# Designing an antibody Fv against a secretion system sorting domain

The site on this target mixes two kinds of chemistry. Its strands display aromatic side chains among lysines and an arginine, while the neighbouring loops carry leucines and residues of both charges. A binder has to cover the nonpolar patches without stranding the charged groups around them.

The target is a bacterial secretion system C-terminal sorting domain-containing protein, possibly just one domain of it. Nothing here has been tested at the bench: all structures and effects on binding are model predictions.

Target sequence: MYQNYPNPFNPSTTLRYSIPKESVVKLKIYNLLGKEVASLVNNSQPAGVYKYSFDGSNLSSGIYFIYLQAGDFVQTRKMTLLK

Starting Fv: VH: QVQLQQSDAELVKPGASVKISCKASGYDSTFSEIHWVKQKPEQGLEWIGYIDIDDGSTKYNEKFKGKATLTADKSSSTAYMQLNSLTSEDSAVYFCKMALGFYWGQGTTLTVSS VL: DIVMTQSQKFMSTSLGNRVSVTCKASQNVDDEVAWFQQKPGQSPKTLIYSASDRYSGVPDRFTGSGSGTDFTLTINNVQSEDLAEYFCQQELLRPFTFGGGTKLEIK

Modelled complex:
């Protein structure tokens, strides 16, 4: 999973990742307290590169976590919302 | 503001089952993964598995398949772990934690004694 | 399963010193390593995520470093409240696995 762009963002950013083989994918956004604030993907995805726009308009400025699960693999990245 | 409150310590006999609860408070109605971790006295930590409270999906460490069953009640933001066919090897402190975050539950001590 | 090895089980130091706790993964885990502190009689607290990022409220004397297979938690200017056991964990590949822990004693 790549760093989101732009970062810091206001209010929108692009999330990008690649899936090397077909997997059940979950893509979630958590706040600093570990509370889920969005669920962007929850389905099987074939091998490929994926991009999603994330809109933070209804969220407070701060640190958020991008949480990607693809099968048994998990990746986490930090992003910063600055309004 | 998110707190994980676990159920009280349990003392049980071999062969019994127990159900440990983990209640999340401070949620506004969002979804969370709750992970479970075992800590034996004077030993390290072992990841048991997780449950997604929203859709009920689970993943288990193969070592704990058949031993642990993870369930959740979405309306009360409570995750449960049932441990079956208890032996002395199951005596441990069991923690719940969120997938990401600073906070762990306070732990539930399970003692299995003859 | 990915094995996380903390080669030092016990460490002793004095107030104000610098100590480093090491953790080695049996295979590449990128930067998906967390560090936990567990004080006697308490539940763990997460200090570091993604190898080097501190949670808010964690003192800046705690620093994480490393990537791939070799990871270090460094405690600068050790304080009396740092008496604890420290664990690493890989969070790249399920099942997630923990190091065996390093107990820090402060003289």

Binder residues carry H: for the heavy chain or L: for the light chain, and residues without a prefix belong to the target. Numbering is sequential along each chain. Each trial is built on and compared with the reference, the best design so far, which is initially the starting Fv.

## Trial 1: H:D52→A / H:A99→S / L:E32→D

This variant is a far poorer predicted binder, and it cannot be placed on the target with confidence. In the reference, H:D52 in CDR-H2 forms salt bridges with K26 and K28, H:A99 rests against Y67, and L:E32 in CDR-L1 pairs with R77 while touching Q75 and hydrogen bonding to the T76 backbone. Alanine removes a charge, serine adds polarity beside a ring, and aspartate shortens the reach. Any of these could contribute.

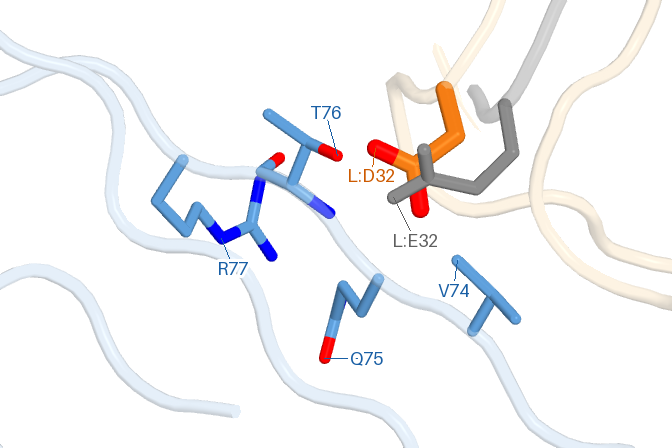
L:E32→D near V74, Q75, T76 and R77, with the old side chain gray, the new one orange and target residues blue. Only one of the repeated predictions is pictured each time, with dashes for its possible hydrogen bonds; the text goes by what most predictions agree on, which may be fewer bonds.

## Trial 2: L:Y49→W / L:D53→W

Predicted binding is about the same with these tryptophans. Framework residue L:W49 keeps the tyrosine's contact with F65, while L:W53 in CDR-L2 trades a salt bridge with K78 for packing against F65, R77 and K78. CDR-H3 gains contacts with L33 and G34, but L:D31 loses its salt bridge with R77. Added packing may simply offset lost charge pairing, and the reference stays.

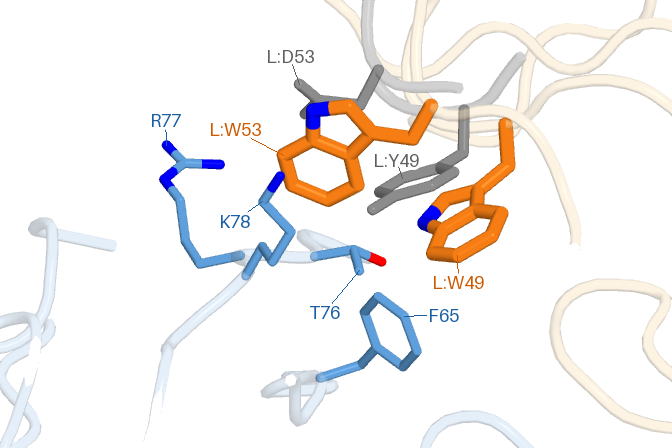
L:Y49→W / L:D53→W beside F65, T76, R77 and K78.

## Trial 3: H:E33→G / H:D55→Y / H:L100→F

The result is a much poorer predicted binder with no reliable placement. H:E33 in CDR-H1 pairs with K28 and hydrogen bonds to Y67 and Q69 in the reference, and H:D55 engages K26 and N42. H:L100 in CDR-H3 sits among Y30, F65, Y67 and T76. Stripping both acids from the lysine patch is a plausible cause, though this trial cannot separate it from the bulkier phenylalanine.

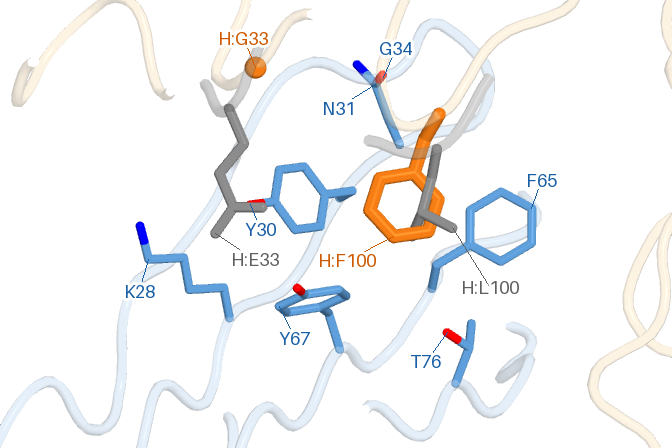
H:L100→F / H:E33→G with K28, Y30, F65, Y67 and T76.

## Trial 4: H:T30→G / H:D52→R / L:L92→T

These substitutions make a far poorer predicted binder, whose position on the target is uncertain. Arginine puts a positive charge where H:D52 meets K26 and K28, so repulsion is likely. The variant also gives up the threonine that lies against K35 and shrinks the CDR-L3 leucine that covers F73.

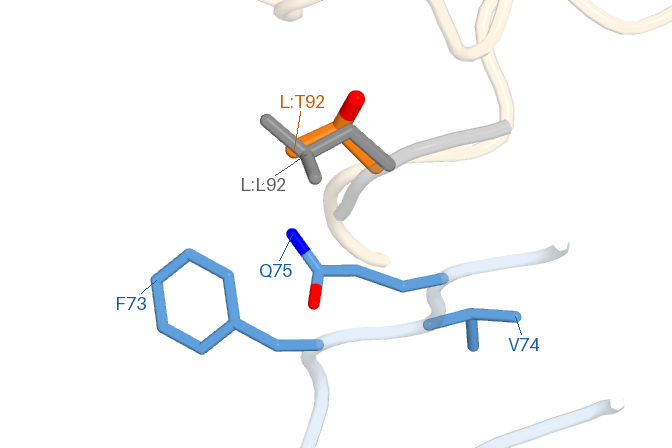
L:L92→T near F73, V74 and Q75, with the variant superimposed on the reference pose.

## Trial 5: H:S32→T / L:D30→N / L:E32→L

Here the Fv is a much poorer predicted binder, and no dependable complex emerges. In the reference, H:S32 only grazes G34 and E36, and L:D30 only grazes Q75. L:E32 has more to lose, since a leucine side chain can neither hydrogen bond to the T76 backbone nor pair with R77. That makes it the leading suspect, without clearing the others.

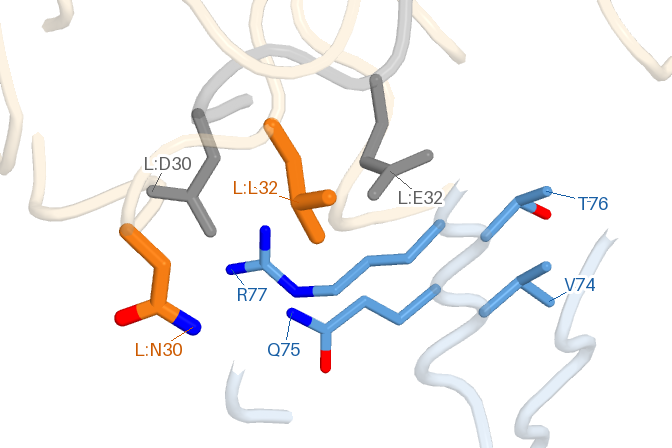
L:E32→L / L:D30→N next to V74, Q75, T76 and R77.

## Trial 6: H:F31→D / L:S50→R / L:L92→G

A poorer predicted binder results. H:D31 largely loses the phenylalanine's contact with E36 and brings an acid near another acid. L:R50 gains hydrogen bonds to T76 but sits close to the like charge of R77, whose salt bridge with L:D31 disappears. L:G92 keeps the backbone hydrogen bond to V74 but no longer covers F73. The new bonds apparently fail to repay the lost packing and mismatched charges.

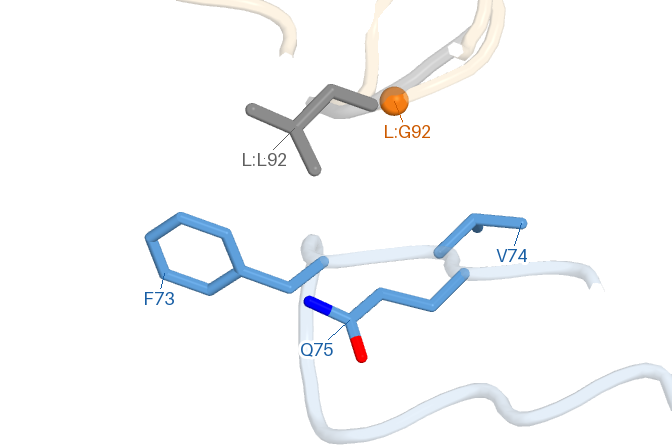
L:L92→G alongside F73, V74 and Q75.

## Trial 7: H:E33→V / H:G101→Y

The pair gives a far poorer predicted binder that the model cannot position reliably. Valine offers none of the polar links that H:E33 makes to K28, Y67 and Q69. H:G101 in CDR-H3 only brushes L33 and G34 in the reference, and a tyrosine there might crowd that loop or strain the CDR backbone.

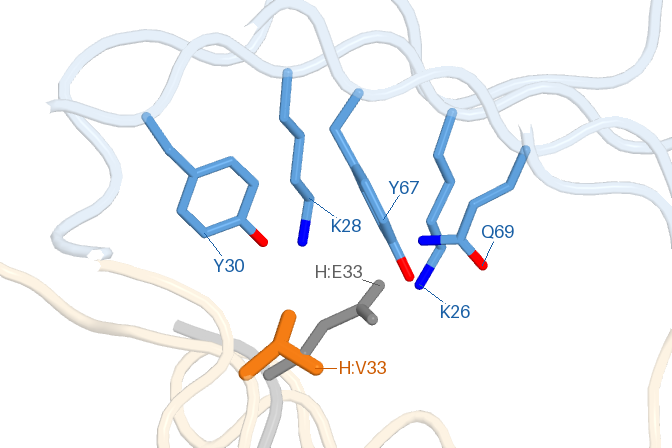
H:E33→V near K26, K28, Y30, Y67 and Q69, with the variant overlaid on the reference pose.

## Trial 8: H:Y50→F / L:Y55→F / L:F96→M

Conservative as they look, these substitutions yield a poorer predicted binder. Without its hydroxyl, H:F50 cannot hydrogen bond to Q69, and H:E33 lets go of Q69 too. L:F55 loses the tyrosine's contact with F65, and L:M96 loses the phenylalanine's contact with V74. Polar and nonpolar interactions go together, so neither can take the blame alone.

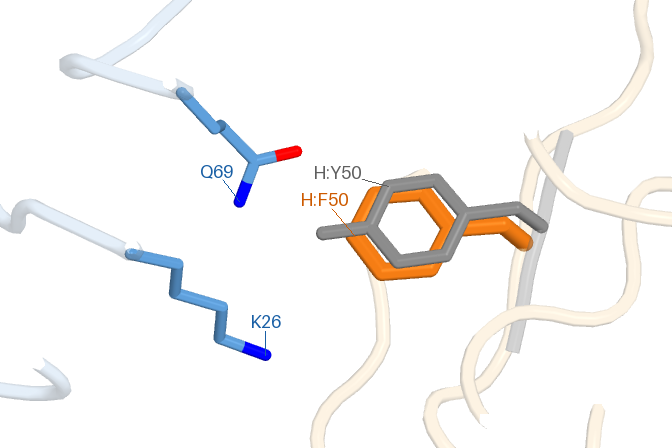
H:Y50→F with K26 and Q69.

## Trial 9: H:T30→N / H:L100→F / L:L93→Q

This design is a poorer predicted binder than the reference. H:F100 touches the same residues as the leucine, Y30, F65, Y67 and T76, so the ring can be accommodated and probably does not explain trial 3 by itself. The losses lie elsewhere: H:N30 loosens from K35, L:Q93 keeps F73 but leaves D72, and L:L92 slips off F73.

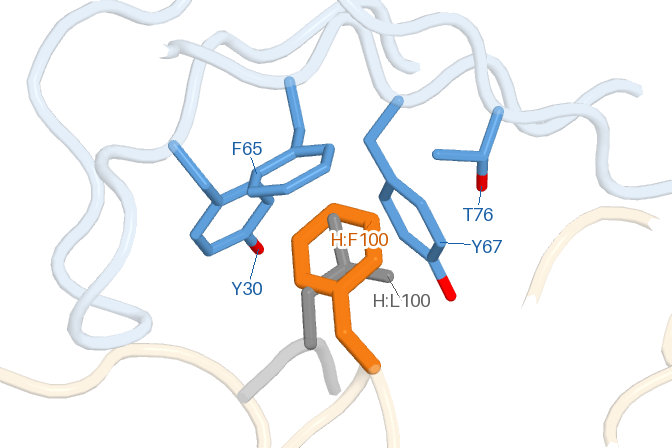
H:L100→F among Y30, F65, Y67 and T76.

## Trial 10: H:D54→K / L:Y49→F

The variant is a better predicted binder and becomes the reference, with both substitutions carried forward. H:D54 has no lasting target contact, whereas lysine at this CDR-H2 position forms a salt bridge with E36. Nearby, H:S32 gains hydrogen bonds to K28 and E36. L:F49 lies against F65 just as the tyrosine does. The new charge pair is the likelier source of the gain, although neither substitution is tested alone.

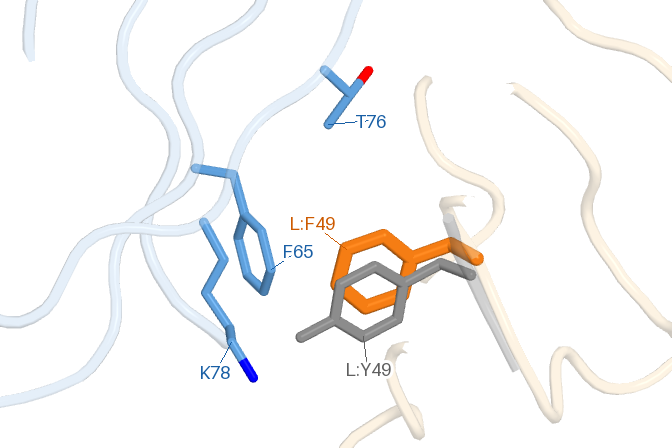
L:Y49→F beside F65, T76 and K78.

## Trial 11: H:F102→L / H:Y103→V / L:D30→F

Together these make a poorer predicted binder. In the current reference, H:F102 leans on G34 and F65, and H:Y103 on L33. The smaller leucine only skims the loop from N31 to G34, and the valine makes no lasting contact. L:F30 finds no partner to compensate, so reduced packing by CDR-H3 may account for the decline.

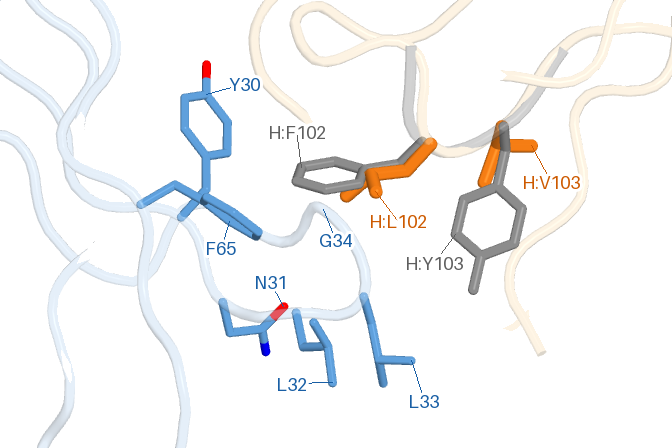
H:F102→L / H:Y103→V near Y30, L32, L33, G34 and F65.

## Trial 12: H:F102→T / L:E32→R

The outcome is a poorer predicted binder. H:T102 leaves G34 and F65. L:R32 still touches Q75 and finds the V74 backbone, but it gives up the hydrogen bond to T76 and the salt bridge with R77. H:S32 also loses its bonds to K28 and E36. A positive side chain probably suits the neighbourhood of R77 badly, though the heavy-chain losses may matter too.

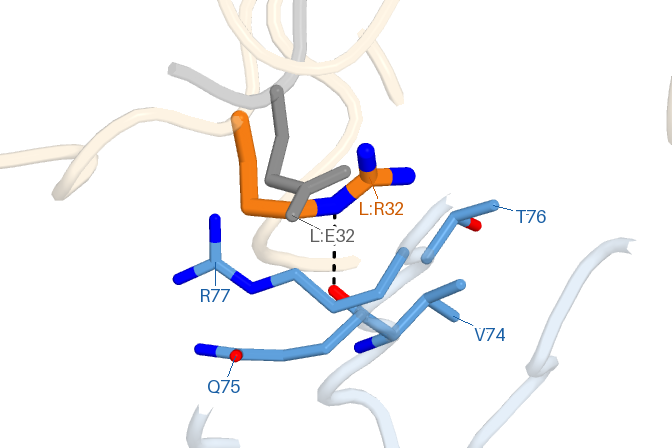
L:E32→R with V74, Q75, T76 and R77.

## Trial 13: H:D55→S / H:Y103→M / L:L92→V

Compared with the reference, this is a poorer predicted binder. H:S55 loses the aspartate's links to K26 and N42, and H:D52 and H:S57 release K26 as well, suggesting that these CDR-H2 residues hold the lysine cooperatively. H:M103 hardly reaches L33. L:V92, like glycine earlier, keeps the backbone bond to V74 while leaving F73.

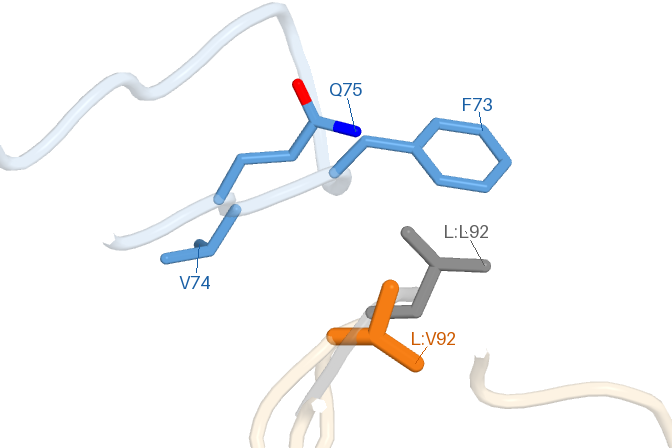
L:L92→V next to F73, V74 and Q75.

## Trial 14: H:D52→I / H:M98→E

This pair produces a far poorer predicted binder with no trustworthy pose. Isoleucine cannot offer the lysine patch the charge of H:D52. Glutamate places a charge where H:M98 in CDR-H3 lies against G34, which could be costly to bury. Alanine, arginine and isoleucine at H:52 all accompany large predicted losses, though always with other substitutions present.

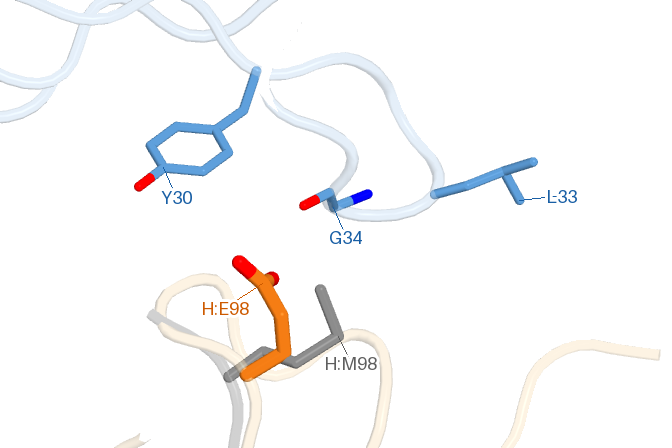
H:M98→E near Y30, L33 and G34, with the variant superimposed on the reference pose.

## Trial 15: H:S29→D / H:E33→Y / H:L100→P

The design is a much poorer predicted binder, and its docking is unresolved. Tyrosine replaces the acid that pairs with K28 and hydrogen bonds to Y67. Proline constrains CDR-H3 and removes the leucine that reaches F65, Y67 and T76. H:S29 only brushes K35 in the reference, and any benefit from an acid there is hidden.

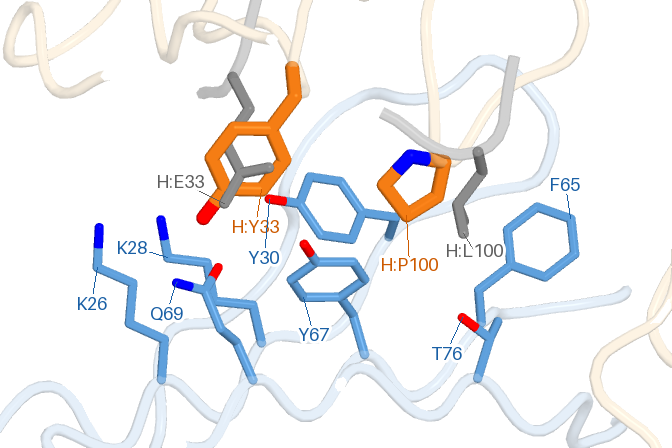
H:E33→Y / H:L100→P with K26, K28, Y30, F65, Y67, Q69 and T76.

## Trial 16: H:G101→P / L:E32→Q / L:L92→Y

These substitutions give a better predicted binder, and all are carried into the new reference. H:P101 nestles against L32, L33 and G34, where glycine has no stable contact, and may also stiffen CDR-H3. L:Y92 preserves both the F73 contact and the backbone bond to V74.

L:Q32 gives up the salt bridge with R77 but retains Q75 and the hydrogen bond to the T76 backbone. Set beside aspartate, leucine and arginine, this suggests that a polar group with glutamate's reach matters more here than a negative charge. H:E33 also loses its salt bridge with K28, so that pairing appears dispensable in this design.

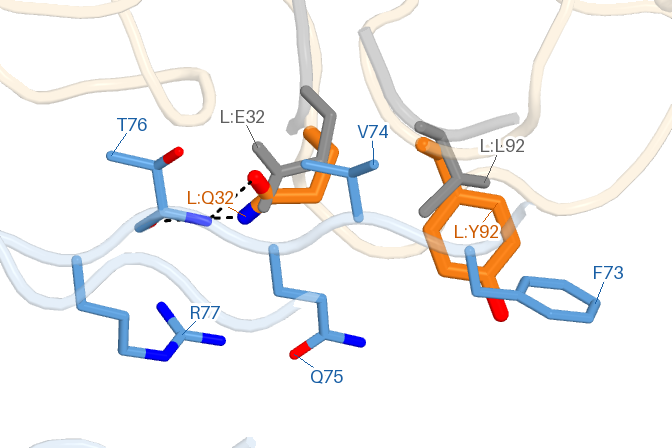
L:E32→Q / L:L92→Y along F73, V74, Q75, T76 and R77.

## Trial 17: H:Y27→K / H:E33→W / H:K59→L

A far poorer predicted binder comes of this combination. H:K27 loses the tyrosine's contact with L33, and H:L59 cannot keep the salt bridge with D72, although L:R94 picks one up. H:W33 lies against K26 and Y67 and hydrogen bonds to Y30, but drops the glutamate's bonds to Y67 and Q69. L:R94 loses Q69 too. The large ring seems a poor substitute for that polar network.

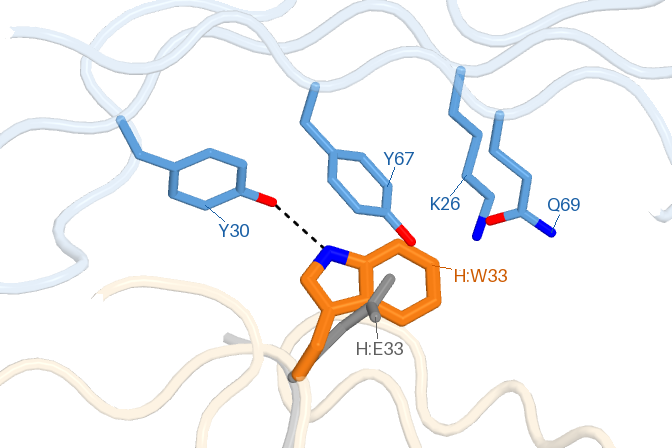
H:E33→W among K26, Y30, Y67 and Q69.

## Trial 18: H:F102→G / L:Y55→Q / L:E91→Q

The variant is a better predicted binder and takes over as the reference. The substituted positions do little to explain why: H:G102 loses the contact with F65, L:55 has no lasting contact before or after, and L:91 only grazes V74 either way. The gains appear elsewhere, as H:S57 bonds to K26, L:D53 pairs with K78 and L:Y92 reaches Q75. The effect may be indirect, through loop shape or the lost charge at L:91. It also shows that a ring at H:102 is not required, despite trials 11 and 12.

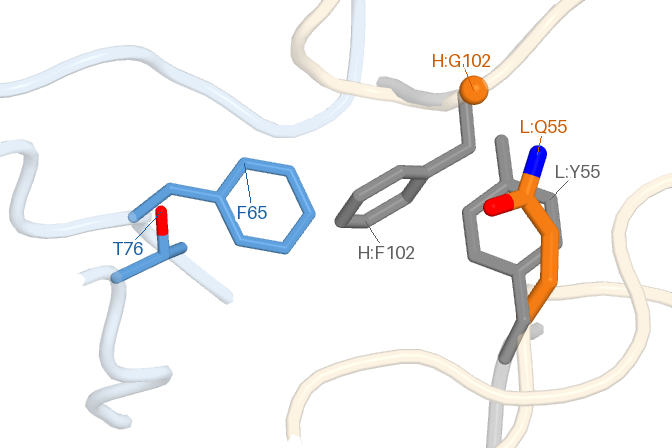
H:F102→G / L:Y55→Q near F65 and T76.

## The resulting design

The trial 18 design is the best overall, a far better predicted binder than the starting Fv, with a confidently modelled interface. It carries H:D54→K / H:G101→P / H:F102→G / L:E32→Q / L:Y49→F / L:Y55→Q / L:E91→Q / L:L92→Y.

Final Fv: VH: QVQLQQSDAELVKPGASVKISCKASGYDSTFSEIHWVKQKPEQGLEWIGYIDIKDGSTKYNEKFKGKATLTADKSSSTAYMQLNSLTSEDSAVYFCKMALPGYWGQGTTLTVSS VL: DIVMTQSQKFMSTSLGNRVSVTCKASQNVDDQVAWFQQKPGQSPKTLIFSASDRQSGVPDRFTGSGSGTDFTLTINNVQSEDLAEYFCQQQYLRPFTFGGGTKLEIK

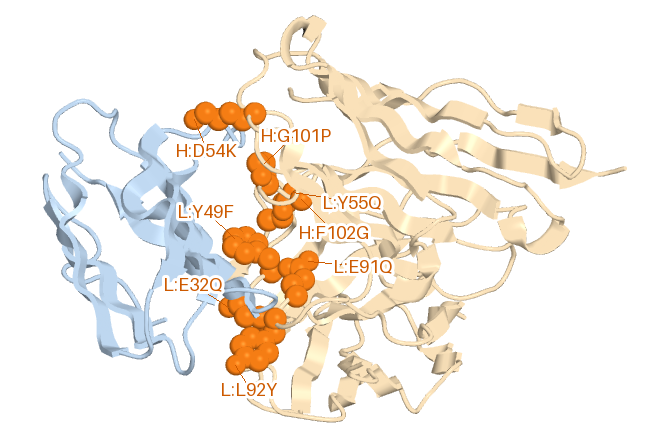
The whole final complex, with the target pale blue, the binder pale orange and side chains that differ from the start as orange spheres.

## What this target wants from a binder

The predictions favor charges matched residue by residue. Aspartates at H:52 and H:55 meet K28 and K26, while H:D28, L:D31 and L:D53 meet K35, R77 and K78. Lysines at H:54 and H:59 answer E36 and D72.

On the strands, they favor glutamate at H:33 for Y67, a tyrosine hydroxyl at H:50 for Q69, and glutamine at L:32 for the T76 backbone. Nonpolar cover comes from H:L100 and L:F49 at F65, and from H:M98 and H:P101 along the L32 to G34 loop. CDR-L3 makes backbone hydrogen bonds to D72 and V74, with L:F96 against V74 and a side chain at L:92 large enough to reach F73.

The predictions disfavor replacing H:E33 or H:D52, shrinking L:92, and placing arginine near R77. Because every trial combines substitutions, these preferences are inferred from patterns, and they are firmest where several different replacements point the same way.